# Mutating a nanobody against an HTH domain

The target is an HTH domain from Enterocloster clostridioformis: MQKRQYKILKLLYRSDGFVTVERLAADVQCSLKTIRNDLKQLGSFLEEHGLGKIVSKSNKGVCLMKGKDWDAAKQDIQKAS

The starting nanobody, numbered sequentially along its chain: EVQLVESGGGLVQPGGSLRLSCAASGVTSPPVILGWFRQAPGKGREFVATHNRIDGIVRTNYADSVKGRFTISRDNAGNSVYLQMNSLRAEDTAVYYCLFVWPDARRGGRLQAYWGQGTQVTVSS

Every structure and mutation effect here is inferred from a prediction model, not measured.

## Candidate 1

What's the verdict on D55->P/G109->S/A113->L: tighter, looser or the same binding?

Prediction: Looser.

These mutations sit in the binder's CDR2 (55) and CDR3 (109, 113). Neither version docks convincingly, so contacts offer no explanation. The starting sequence remains the baseline.

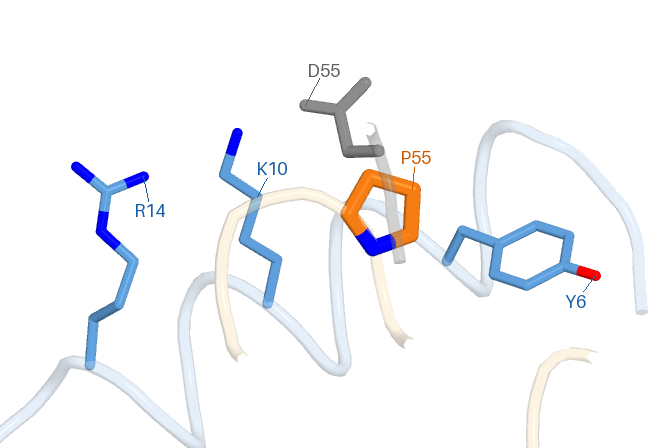
D55->P with target Y6, K10 and R14; close-ups show old side chains in gray, new ones in orange and target residues in blue. In every panel, a dashed line is a polar contact in that particular model; the text goes by what most predictions agree on, which may be fewer bonds.

## Candidate 2

Which direction does binding move with V32->I/P103->V?

Prediction: Upward.

A credible pose appears, with I32 in CDR1 and V103 in CDR3 both resting against target Y6. Branched hydrophobic side chains plausibly suit that aromatic ring, though neither earns the credit alone. This becomes the baseline.

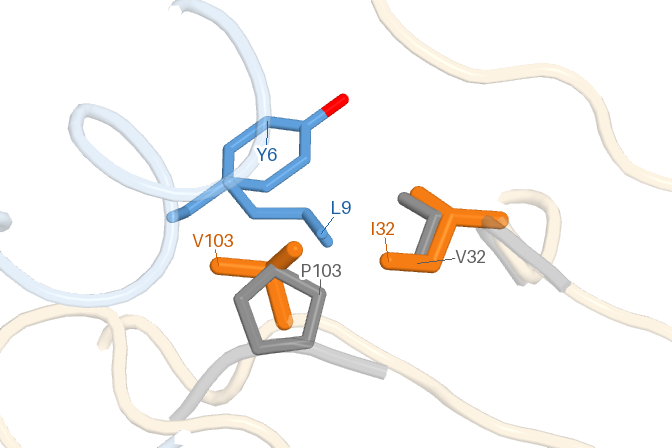
V32->I/P103->V with target Y6 and L9.

## Candidate 3

Is N52->W/L99->E a good or bad idea for binding?

Prediction: Good; affinity rises.

In CDR2, N52 only grazes target Y13. Tryptophan spreads across target L9, Y13, L51, L64 and K66 and adds a backbone hydrogen bond with Y13, suggesting that a broad ring suits this largely hydrophobic patch. In CDR3, E99 trades contact with target L51 for a hydrogen bond to H49, while binder W115 loses its own. Both mutations join the baseline.

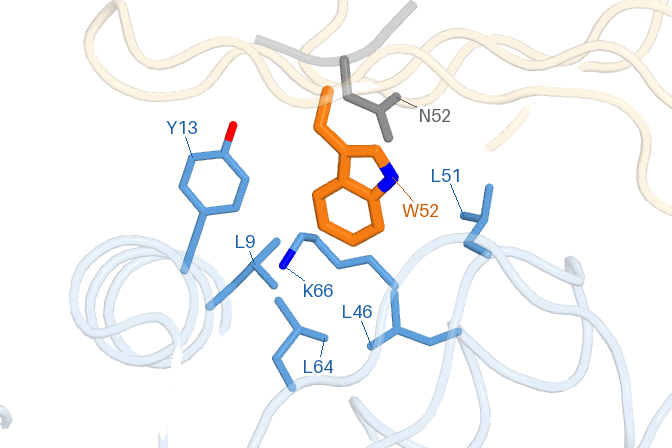
N52->W with target L9, Y13, L51, L64 and K66.

## Candidate 4

Will D55->Y/G108->R let the binder engage the target more strongly?

Prediction: No, far less strongly.

In the baseline, binder D55 forms salt bridges with target K10 and R14, and G108 in CDR3 brushes K3. The mutations remove a complementary charge and add a positive one near a basic stretch. Either might matter, but no reliable pose remains to check. Both are dropped.

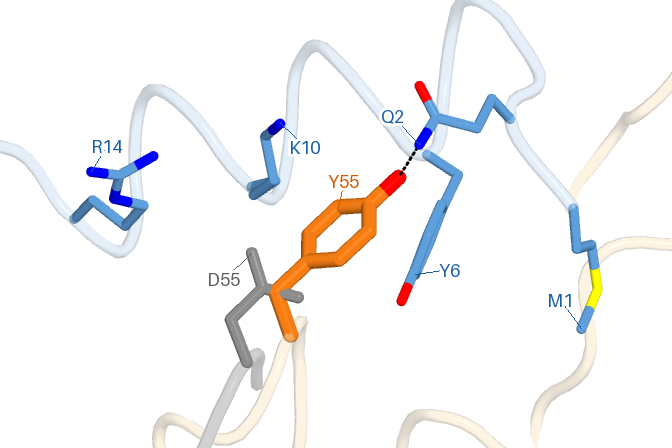
D55->Y with target Y6, K10 and R14.

## Candidate 5

Does T50->W/V103->N weaken or strengthen the binder's grip?

Prediction: It weakens it greatly.

W50 in CDR2 leans on target L51, which threonine scarcely reaches, and N103 still meets Y6. However, binder L111 loses target L9. The added bulk or the polar amide beside Y6 may be responsible. The baseline stands.

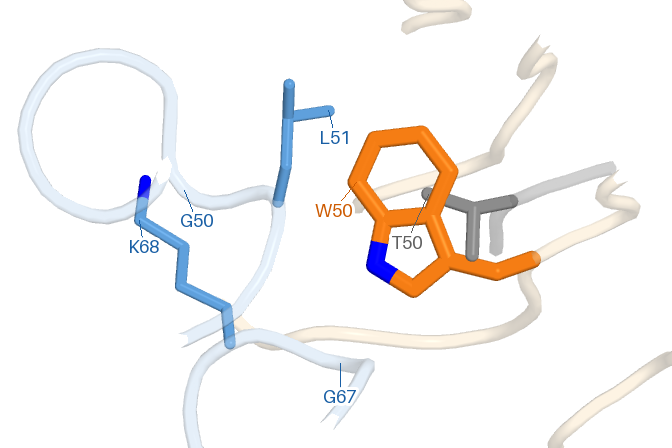
T50->W with target G50, L51, G67 and K68.

## Candidate 6

Relative to the baseline, is R59->H/G108->A a tighter or looser binder?

Prediction: Much looser.

R59 in CDR2 lies along target Y13, hydrogen-bonds to its backbone and forms a salt bridge with D16. Histidine, shorter and mostly neutral, probably cannot do all that, though G108->A may contribute too. The pose becomes uncertain, and neither is kept.

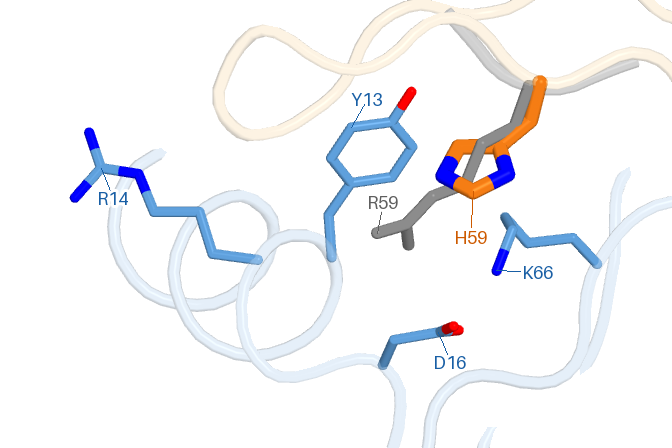
R59->H laid onto the earlier pose, with target Y13, R14, D16 and K66.

## Candidate 7

Tighter, looser or the same: what's the call on D55->Y/E99->L/A113->G?

Prediction: Tighter.

Binder Y55 gives up the salt bridges, settles against target Y6 and K10, and makes a backbone hydrogen bond with Y6. The restored L99 touches target H49 and L51, while G113 withdraws from F45 and H49. Better hydrophobic packing may offset the lost charge. All three enter the baseline, so candidate 4's result evidently depended on more than tyrosine alone.

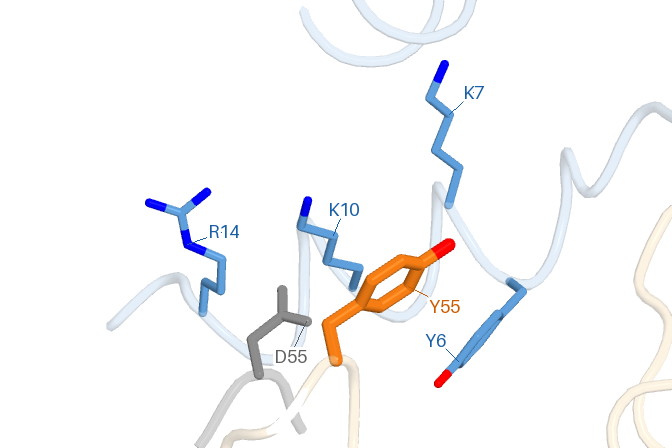
D55->Y with target Y6, K10 and R14.

## Candidate 8

Which way does binding go with W52->D/Y55->D?

Prediction: Sharply downward.

The binder's new aspartates form salt bridges with target K66 and R14. But position 52 loses target L51 and L64, the pose shifts, and binder I57 and R59 lose backbone hydrogen bonds with Y13. Charge pairing seems a poor substitute for this packing. The baseline is unchanged.

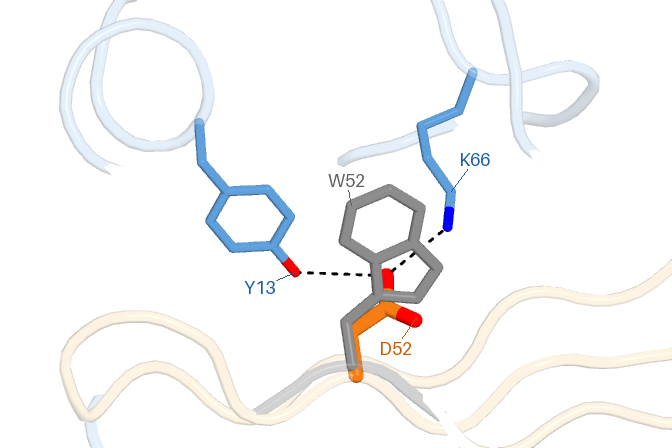
W52->D with target Y13 and K66, the old binder laid onto the new pose.

## Candidate 9

Good idea or bad idea for binding: G109->N/L111->I?

Prediction: Bad; binding drops steeply.

In CDR3, L111 nestles among target L9, L42 and F45. Isoleucine keeps F45 and gains Y6 but misses both leucines, perhaps because it branches closer to the backbone. N109 presses on target K3, which glycine only skims, and binder I54 and Y55 lose Y6. Both mutations are discarded.

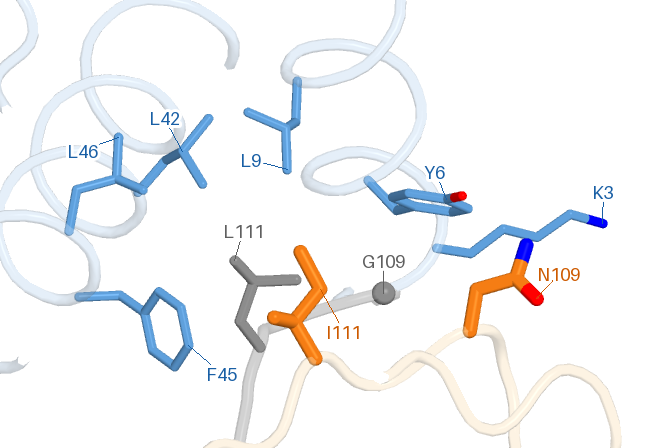
L111->I/G109->N with target K3, Y6, L9, L42 and F45.

## Candidate 10

Does the binder engage more strongly with W52->I/L99->D/V103->N?

Prediction: No, much less strongly.

Three hydrophobic contacts change together: binder W52 on target Y13, L51 and L64, L99 on H49 and L51, and V103 on Y6. Smaller or more polar replacements plausibly cover these surfaces poorly, but there is no dependable pose to inspect. The baseline stays.

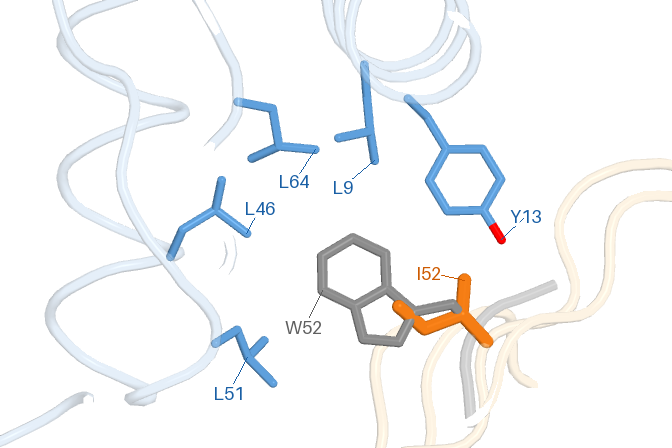
W52->I laid onto the earlier pose, with target L9, Y13, L51 and L64.

## Candidate 11

Is the grip weakened or strengthened by I32->V/R53->S/Y55->T?

Prediction: Weakened.

Binder V32 still contacts target Y6, and CDR2 position 53 stays peripheral. T55 touches target K10 and R14 but lacks tyrosine's packing and backbone bond with Y6. Thinner coverage of Y6 is one possible cause. None is carried forward.

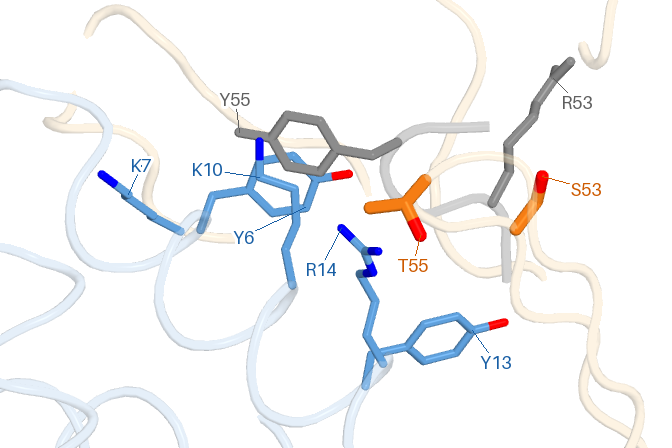
Y55->T/R53->S with target Y6, K10, Y13 and R14.

## Candidate 12

Does I54->W/R110->N/L111->F bind more tightly or loosely than the baseline?

Prediction: Far more loosely.

Binder I54 in CDR2 fits against target Y6, K10 and Y13, R110 in CDR3 hydrogen-bonds to Q41, and L111 sits among L9, L42 and F45. Larger rings may crowd those sites, and asparagine may fall short of Q41. With no trustworthy pose, these are guesses. The baseline holds.

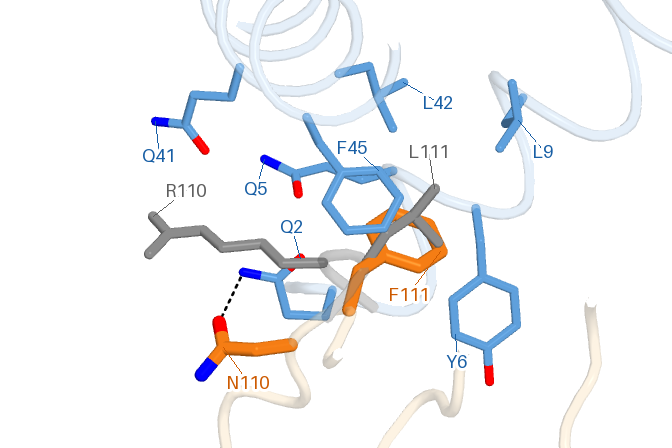
L111->F/R110->N with target L9, Q41, L42 and F45.

## Candidate 13

What's the verdict on I57->L/A105->K: tighter, looser or unchanged?

Prediction: Looser.

L57 in CDR2 keeps isoleucine's backbone bond and packing with target Y13 but loses R14. K105 in CDR3 still touches target K3, now putting two positive charges together. Lost packing or repulsion could explain the decline, and neither mutation is retained.

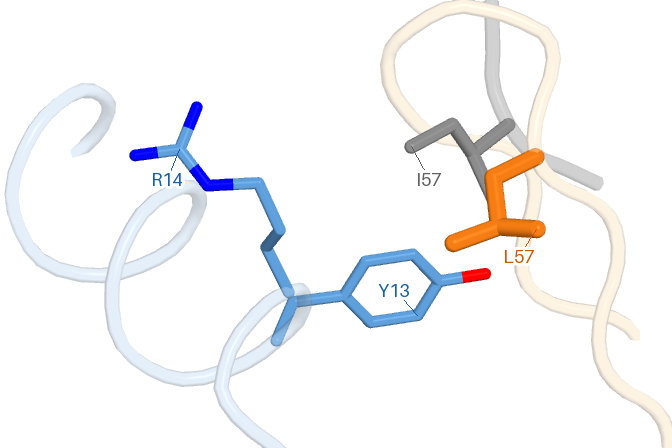
I57->L with target Y13 and R14.

## Candidate 14

Where does binding head with V103->M/G108->H?

Prediction: A long way down.

The longer M103 reaches target K3 as well as Y6, while binder A105 loses K3. In this baseline, G108 makes backbone-to-backbone hydrogen bonds with target R4 and Q5; H108 only skims them. Losing that pairing may be costly. Both mutations are set aside.

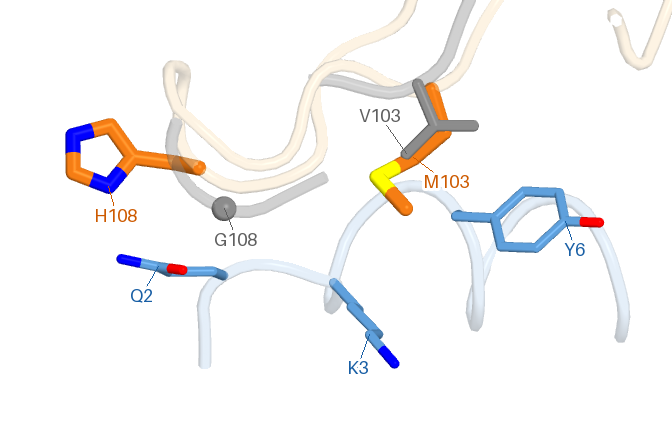
G108->H/V103->M with target Q2, K3 and Y6.

## Candidate 15

Is I57->P/R59->L/G109->S a good move or a bad one for binding?

Prediction: Bad; binding falls substantially.

Binder P57 loses packing on target Y13 and R14. L59 avoids arginine's like-charge encounter with target K66 but cannot make its side-chain hydrogen bond to Y13's backbone. S109 leans on target K3, and the binder's hydrogen bonds with Y6 and Q41 disappear. The damage looks widespread, and the baseline remains.

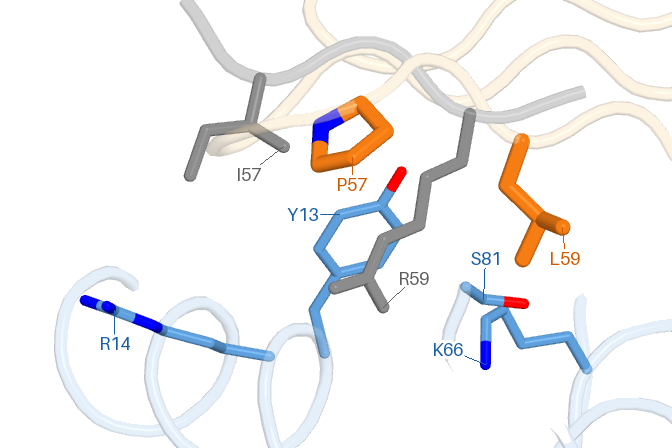
R59->L/I57->P with target Y13, R14 and K66.

## Candidate 16

Will Y55->D/W102->I make the binder engage more strongly?

Prediction: No, about as strongly.

Binder D55 exchanges tyrosine's contacts with target Y6 for salt bridges to K10 and R14, apparently a fair trade, even though binder R110 loses Q41 and L111 loses L9. CDR3 position 102 makes no lasting contact either way. The baseline keeps Y55 and W102.

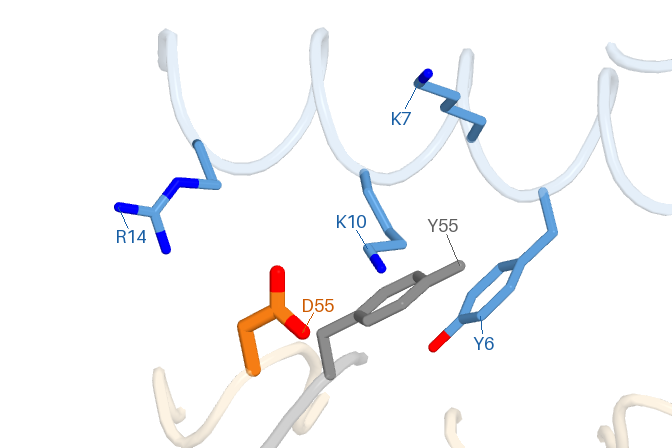
Y55->D with target Y6, K10 and R14.

## Candidate 17

Does G108->R/Q112->V weaken or strengthen the hold on the target?

Prediction: It strengthens it.

Binder R108 preserves the backbone bonds with target R4 and Q5, despite sitting near R4's positive charge. V112 in CDR3, like glutamine, only grazes target F45, and framework F47 gains contact with target K68. These contacts do not clearly explain the gain. Both mutations join the baseline, although G108->R was part of candidate 4's predicted loss in an earlier background.

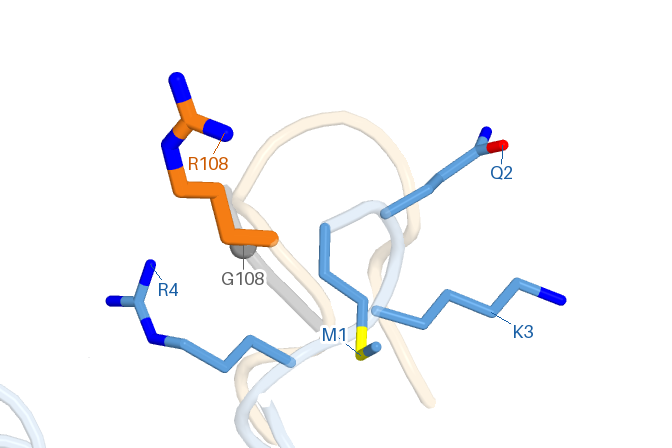
G108->R with target Q2, K3 and R4.

## What this target wants

Candidate 17 is the best design overall, with a confidently modelled interface and far better predicted binding than the start. It carries V32->I/N52->W/D55->Y/P103->V/G108->R/Q112->V/A113->G.

Its sequence: EVQLVESGGGLVQPGGSLRLSCAASGVTSPPIILGWFRQAPGKGREFVATHWRIYGIVRTNYADSVKGRFTISRDNAGNSVYLQMNSLRAEDTAVYYCLFVWVDARRRGRLVGYWGQGTQVTVSS

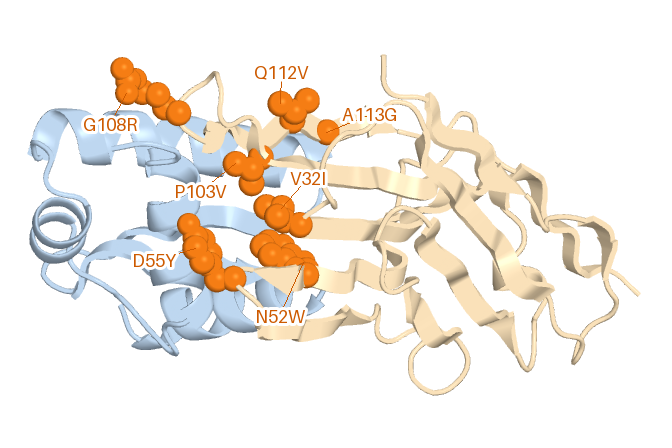
The final complex, with the target pale blue, the binder pale orange and side chains that differ from the start as orange spheres.

The predictions favor hydrophobic coverage of the target's first helix and the surface beside it. Binder I32, I54 and V103 surround target Y6, and the large ring of W52 spans Y13, L51, L64 and K66. Binder L111 fits among target L9, L42 and F45, while L99 and framework F37 meet H49 and L51.

They also favor keeping the hydrogen bonds: binder I57 and R59 with target Y13, the backbone at 108 with R4 and Q5, and R110 with Q41. Position 55 accommodates either tyrosine for packing or aspartate for salt bridges.

Candidates fare worse in the model when they shrink W52, replace R59 or G109, reshape I57 or L111, put asparagine at 103 or place lysine at 105 beside target K3. Every candidate combines mutations, so these are tendencies, and each is worth retesting as the background changes.